# A nanobody against a bacterial ASCH domain-containing protein

The target, an ASCH domain-containing protein: MTMKYSVPTLVVNIKQQFFAAILAQPRRKFIEYRDLTDYWETRLAKVGKPPFNLRLLNGMTPPVPEATVRVTKVVRKKRSKTIELHLGKVLNVKHWDRKKECPKR

The starting nanobody, numbered sequentially along its chain: QVQLVEYGGGSVQAGGYLRLSCVASGSLSSILAMGWYRQAPGKERELVASIDGGGSTNYADSVKGRFTISRDNAKNTVYLQMNSLKPEDTAVYYCAARLRSRPGKFYWGQGTQVTVSS

Predicted complex (target, then binder):
Amino acid sequence: MTMKYSVPTLVVNIKQQFFAAILAQPRRKFIEYRDLTDYWETRLAKVGKPPFNLRLLNGMTPPVPEATVRVTKVVRKKRSKTIELHLGKVLNVKHWDRKKECPKR
Amino acid sequence: QVQLVEYGGGSVQAGGYLRLSCVASGSLSSILAMGWYRQAPGKERELVASIDGGGSTNYADSVKGRFTISRDNAKNTVYLQMNSLKPEDTAVYYCAARLRSRPGKFYWGQGTQVTVSS
Repeated sequence: MTMKYSVPTLVVNIKQQFFAAILAQPRRKFIEYRDLTDYWETRLAKVGKPPFNLRLLNGMTPPVPEATVRVTKVVRKKRSKTIELHLGKVLNVKHWDRKKECPKR
Repeated sequence: QVQLVEYGGGSVQAGGYLRLSCVASGSLSSILAMGWYRQAPGKERELVASIDGGGSTNYADSVKGRFTISRDNAKNTVYLQMNSLKPEDTAVYYCAARLRSRPGKFYWGQGTQVTVSS
């Protein structure tokens, strides 16, 4: 039997400043933050332990810029009530000009 | 599939307020984000406000400080509180949603008319 294993994907919205920072050059943002809430715990439970993919959707105006980034580690910070998604390789970018750091027209 | 119905449109004088609601039905467990758009005659439809499943909001510059988007998850309803209304806010207001299962597709309501007279 031949089975094809796929890496699970977490799909999220993200504001432009953080989207741009994750894709920035030469210095990228390597940690994405979410609130430590039941909502995000439920979302993370469905994708399981890293590695998984994070599909970032920048806003609600078509054509919506998006990027896919590998998540390599998940860290929960109870004191600050945050979840850290530690980011690896950028796998795909659509509708975004990385040089100008803005949506492609 | 998701169906969206807008309520709360109407006519008000400048400086007035309205509260729009958008009730979602159907396959609701996968809603990624919802938003309010508006389209005035002869103009393109524009995003007014959006809110995602985690509660993060975004607003058009023209409405910041005057409009507030909020969500009641128990009722699957998204609201737009519109304060300090101006004649230029006159438009058909549409609710829209994106689903995690089909993130490229937008589902639209039928629209509700908002008219602001001076």

All structures and outcomes here come from computational prediction, and no binding has been measured.

## CDR2 and the target's Tyr39 and Trp40

Round 1 makes three mutations in the nanobody: isoleucine 31 to phenylalanine, glycine 54 to aspartate and asparagine 58 to glutamate. Only Gly54, in CDR2, reaches the target, brushing Tyr39 and Trp40. Predicted binding is improved, and this becomes the best design so far.

Asp54 rests against both helical aromatics and hydrogen-bonds to Trp40, whose ring NH suits a carboxylate. Phe31 makes no lasting contact, Glu58 grazes target Lys15, and the binder's Arg98 gains a hydrogen bond to the backbone of target Gly59. Asp54 is the likeliest contributor, though it is not tested alone.

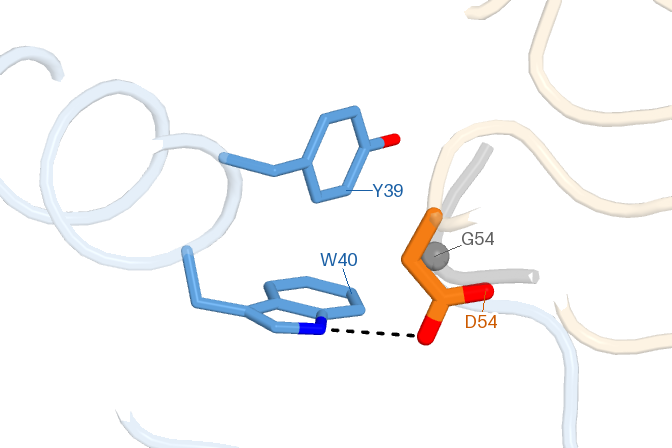
Glycine 54 to aspartate, with the old residue in gray, the new in orange and the target's Tyr39 and Trp40 in blue. Each close-up shows one of several predicted models, with close polar atoms joined by dashes; the description keeps to bonds found in a majority of the models.

## Around the target's Met60

Round 2 changes arginine 98 to tyrosine and phenylalanine 106 to glycine, both in CDR3. Arg98 bonds to the target's Gly59 backbone and lies against Met60 and Val64, while Phe106 covers Met60, Pro62 and Val64. The predicted loss is large, and the pair is discarded. No reliable complex emerges, plausibly because the mutations strip both polar and hydrophobic contacts from one target loop.

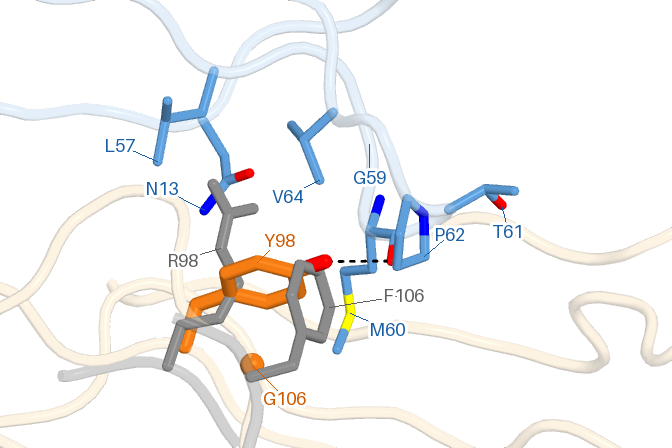
Arginine 98 to tyrosine and phenylalanine 106 to glycine, beside target Gly59, Met60, Pro62 and Val64.

Round 3 tries serine 50 to phenylalanine and aspartate 54 to glutamate. Ser50 touches target Met60, and Asp54 engages Tyr39 and Trp40. The combination is predicted to be strongly deleterious and is dropped. The binder's placement becomes uncertain: a ring may crowd Met60, or the longer acid may overshoot Trp40.

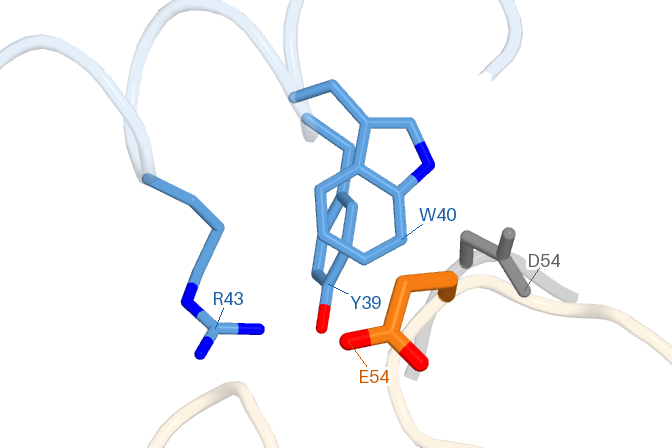
Aspartate 54 to glutamate, laid onto the earlier pose near target Tyr39, Trp40 and Arg43.

In round 4, leucine 32 to methionine joins arginine 98 to leucine and phenylalanine 106 to glutamine. Leu32, in CDR1, lies on target Val11, Val12 and Leu57, and the other two hold the Met60 loop. Predicted binding is sharply reduced, so none is kept. There is no dependable structure to inspect, but leucine cannot supply arginine's hydrogen bond, and glutamine is a poor substitute for a ring on a nonpolar patch.

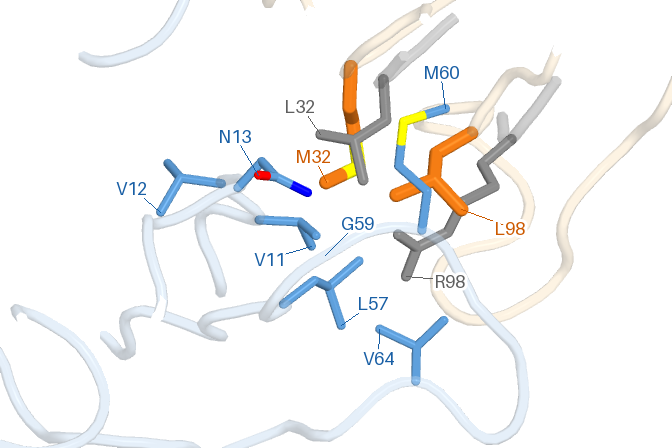
Leucine 32 to methionine and arginine 98 to leucine, with target Val11, Val12, Leu57, Gly59 and Met60.

Round 5 pairs glycine 35 to histidine with aspartate 52 to asparagine. Gly35 just reaches target Met60, and Asp52 hydrogen-bonds to target Asn13. These are predicted to be very harmful and are set aside, with no clear binding mode. Histidine may not fit beside Met60, and an amide may not reproduce the acid's bond.

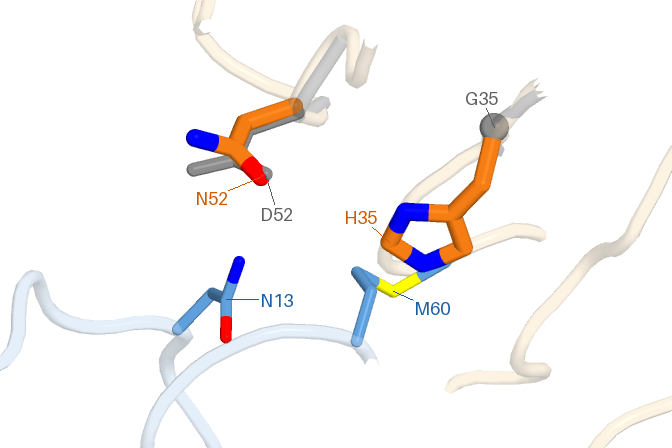
Aspartate 52 to asparagine and glycine 35 to histidine, laid onto the earlier pose near target Asn13 and Met60.

Round 6 changes aspartate 54 to isoleucine, at the contact with target Tyr39 and Trp40, and phenylalanine 106 to leucine, at the contact with Met60, Pro62 and Val64. This is predicted to diminish binding greatly and is not retained. The complex is no longer well defined. Both replacements are hydrophobic, but isoleucine cannot bond to Trp40 and leucine offers less surface than a ring.

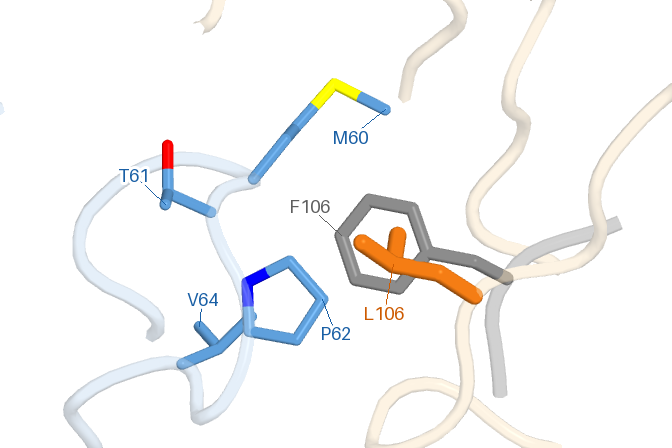
Phenylalanine 106 to leucine, beside target Met60, Thr61, Pro62 and Val64.

## The CDR2 turn and the target helix

Round 7 combines aspartate 54 to threonine with arginine 100 to glycine. Asp54 bonds to target Trp40, while Arg100, in CDR3, lies against target Arg43 despite their shared charge. A steep predicted loss leaves the best design so far in place. No trustworthy pose remains; any relief from repulsion may be outweighed by disturbing both contacts with the helix.

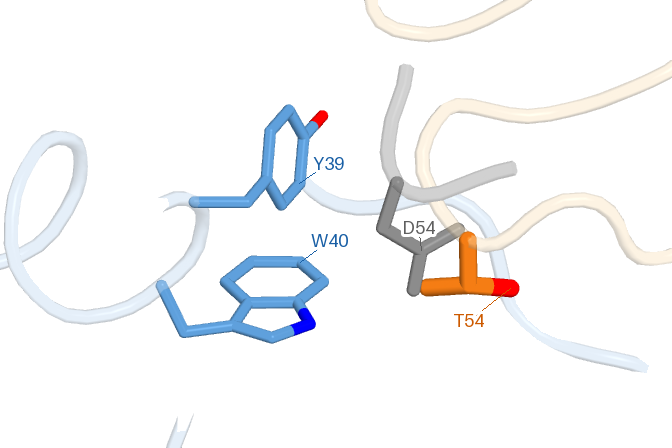
Aspartate 54 to threonine, beside target Tyr39 and Trp40.

Round 8 introduces leucine 32 to lysine, glycine 53 to alanine and aspartate 54 to asparagine. Leu32 covers target Val11, Val12 and Leu57, Gly53 skims Tyr39, and Asp54 meets Tyr39 and Trp40. Predicted binding is much reduced, and the variant is abandoned. Its orientation is unresolved, but adding positive charge while removing an acid may be unwelcome on a target rich in lysine and arginine.

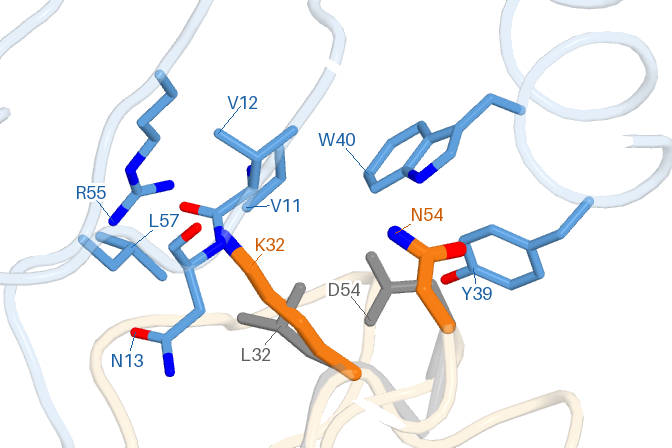
Leucine 32 to lysine and aspartate 54 to asparagine, laid onto the earlier pose near target Val11, Val12, Tyr39 and Trp40.

Round 9 takes glycine 53 to serine, aspartate 54 to asparagine and glycine 104 to arginine. The glycines lightly touch target Tyr39 and Arg55, respectively, and Asp54 bonds to Trp40. The set is predicted to be highly deleterious and is rejected. The binder finds no convincing position, perhaps because it again loses the acid and now brings an arginine toward target Arg55.

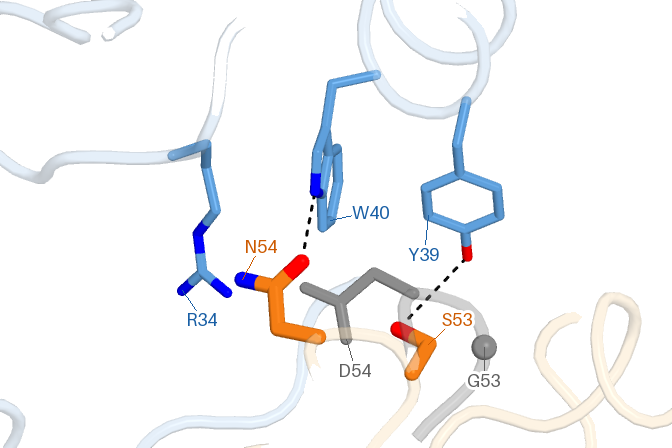
Aspartate 54 to asparagine and glycine 53 to serine, near target Arg34, Tyr39 and Trp40.

Round 10 tests methionine 34 to isoleucine, glycine 53 to tyrosine and threonine 57 to lysine. The original residues make only glancing contact with target Met60, Tyr39 and Lys15, respectively. The predicted loss is severe, and all three are dropped. With no reliable complex, the cause is open: the turn may need glycine's small size, or Lys57 may repel target Lys15.

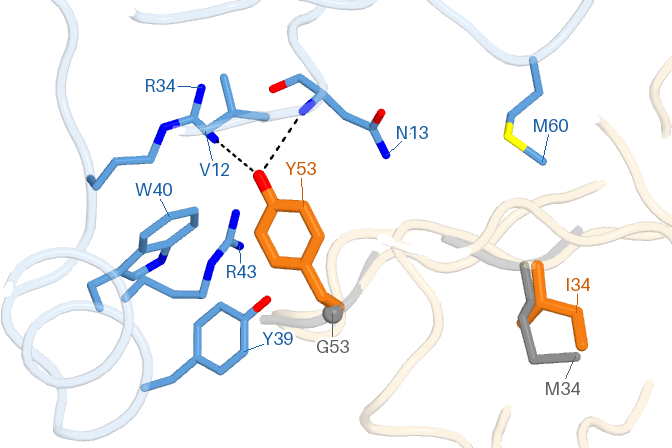
Glycine 53 to tyrosine and methionine 34 to isoleucine, near target Tyr39, Trp40 and Met60.

## Along the target's strands

Round 11 changes leucine 28 to isoleucine and glycine 104 to glutamate. Leu28 has no regular target contact, and Gly104 brushes target Arg55. The pair is predicted to boost binding and is carried forward in the new best design so far.

Glu104 forms a salt bridge with Arg55, while Ile28 stays off the interface. The binder's Pro103 now also leans on Arg55, and its Arg100 hydrogen-bonds to target Tyr39. Charge pairing is the likely reason, consistent with the predicted loss when arginine occupies position 104 in round 9.

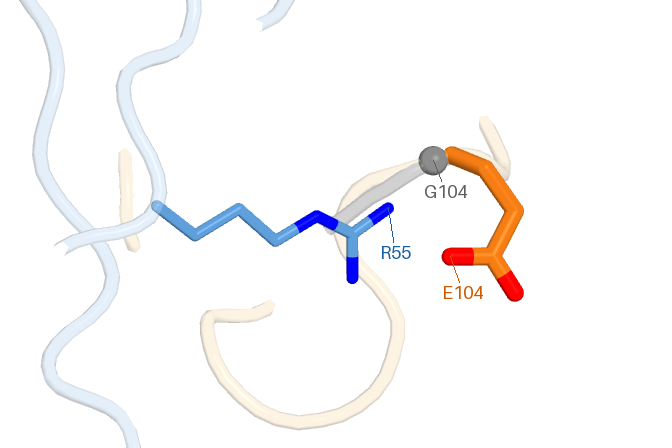
Glycine 104 to glutamate, beside target Arg55.

Round 12 makes serine 30 to arginine and leucine 32 to glutamate. Ser30 has no persistent contact, while Leu32 now lies on target Val11, Val12 and Asn13. The mutations are predicted to be beneficial, and both join the best design so far.

Glu32 gives up the valines but stays against Asn13 and hydrogen-bonds to its backbone. The binder's Arg98 adds a bond to Asn13 and packing on target Leu57, while Arg30 finds no steady partner. An exposed backbone NH at a strand edge can suit a carboxylate, which may explain why a polar residue can replace leucine here.

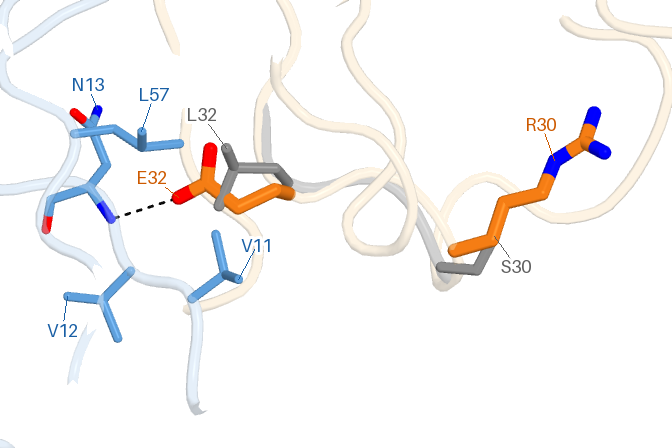
Leucine 32 to glutamate and serine 30 to arginine, near target Val11, Val12, Asn13 and Leu57.

## CDR3, the target's Arg43 and neighboring contacts

Round 13 pairs serine 56 to leucine with arginine 100 to glutamate. Ser56 has no stable contact; Arg100 bonds to target Tyr39 and lies against the like-charged Arg43. Predicted binding is reduced, and neither mutation is kept.

Glu100 makes a salt bridge with Arg43 and Leu56 reaches target Lys15, but the Tyr39 bond disappears. The binder's Glu32 and Arg98 lose packing on Asn13 and Met60, respectively, and its Asp54 approaches the target's acidic Asp35. These changes apparently cost more than the bridge returns.

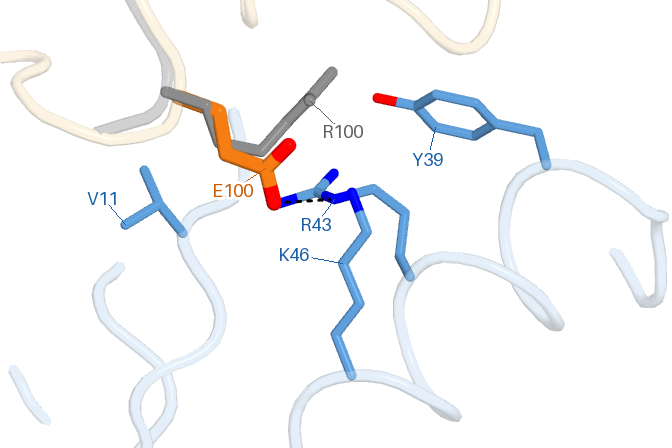
Arginine 100 to glutamate, near target Tyr39, Arg43 and Lys46.

Round 14 tries glutamate 32 to phenylalanine, glycine 55 to tyrosine and phenylalanine 106 to leucine. Glu32 bonds to the target's Asn13 backbone, Gly55 has no consistent contact, and Phe106 covers target Met60, Pro62 and Val64. The trio is predicted to be very harmful and is discarded. No credible pose results; losing the backbone bond and the ring at 106 could both contribute.

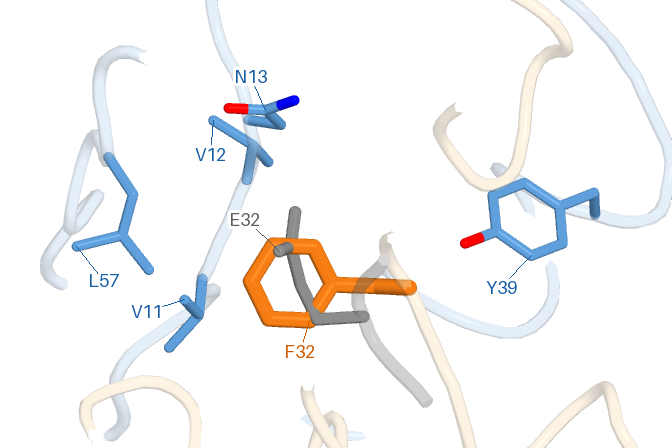
Glutamate 32 to phenylalanine, near target Val11, Val12 and Asn13.

Round 15 combines alanine 33 to isoleucine with arginine 100 to glutamate. Ala33 touches target Met60, and Arg100 contacts Tyr39 and Arg43. A large predicted loss follows, and the best design so far stands.

Glu100 bonds to Tyr39 and bridges to Arg43, and Ile33 touches both Asn13 and Met60. However, the binder's Leu47 and Ser50 leave Met60, its Asp52 loses the bond to Asn13, and its Asp54 nears target Asp35. The bulkier isoleucine may wedge the surfaces apart.

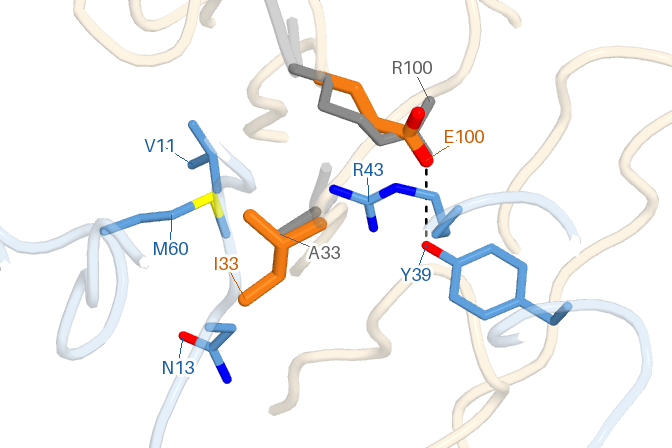
Arginine 100 to glutamate and alanine 33 to isoleucine, with target Asn13, Tyr39, Arg43 and Met60.

Round 16 changes arginine 100 to glutamate, at target Tyr39 and Arg43, and phenylalanine 106 to leucine, at Met60, Pro62 and Val64. This is predicted to diminish binding and is not adopted. Glu100 bridges to Arg43 without bonding to Tyr39, Leu106 retains only Pro62, and the binder's Pro103 leaves target Leu57. Leucine seems too small to span the patch.

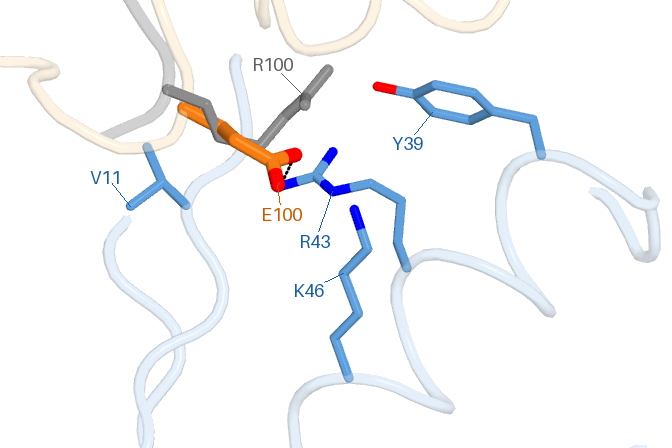
Arginine 100 to glutamate, with target Val11, Tyr39, Arg43 and Lys46.

Round 17 tests arginine 100 to glutamate with serine 101 to aspartate. Arg100 meets target Tyr39 and Arg43, while Ser101 has no lasting contact. Predicted binding is greatly reduced, and the pair is dropped.

Glu100 bonds to Tyr39 and bridges to Arg43, and Asp101 remains unengaged. The binder's Arg98 loses its packing on Met60, and its Arg30 approaches target Lys46, another positive charge. These shifts do not readily explain so large a loss. Glu100 is never tested alone, but every variant carrying it fares worse.

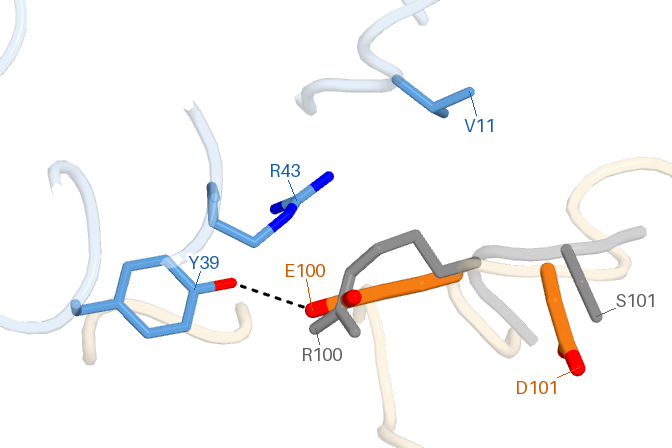
Arginine 100 to glutamate and serine 101 to aspartate, near target Val11, Tyr39 and Arg43.

## What the target asks of a binder

The best design overall comes from round 12 and carries the mutations of rounds 1, 11 and 12. Its interface is confidently modelled, and its predicted binding is much improved over the start.

Its sequence is: QVQLVEYGGGSVQAGGYLRLSCVASGSISRFEAMGWYRQAPGKERELVASIDGDGSTEYADSVKGRFTISRDNAKNTVYLQMNSLKPEDTAVYYCAARLRSRPEKFYWGQGTQVTVSS

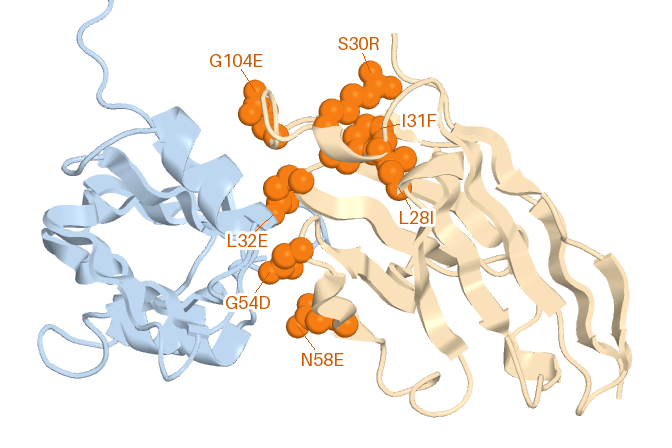
The final complex, with the target pale blue, the binder pale orange and side chains that differ from the start as orange spheres.

The predictions favor a close enclosure of target Met60. On the binder, this means small residues at 33, 35 and 50, Leu47 alongside, Tyr37 bonding to the Met60 backbone, and an aromatic ring at 106 extending over Pro62 and Val64. Arg98 ties that loop to target Asn13 and Leu57, while Pro103 rests on Val11, Arg55 and Leu57.

Around this core, they favor acids with specific partners: the binder's Glu32 and Asp52 at target Asn13, Asp54 at Trp40, and Glu104 at Arg55. They also favor keeping Gly53, Thr57 with its backbone bond to target Lys15, and Arg100 despite its proximity to target Arg43.

Because mutations come in groups, individual preferences remain inferences. The patterns to avoid are added bulk near target Met60, replacing the binder's Asp54 or Phe106, new positive charges facing the target's basic residues, and a salt bridge gained at the expense of surrounding contacts.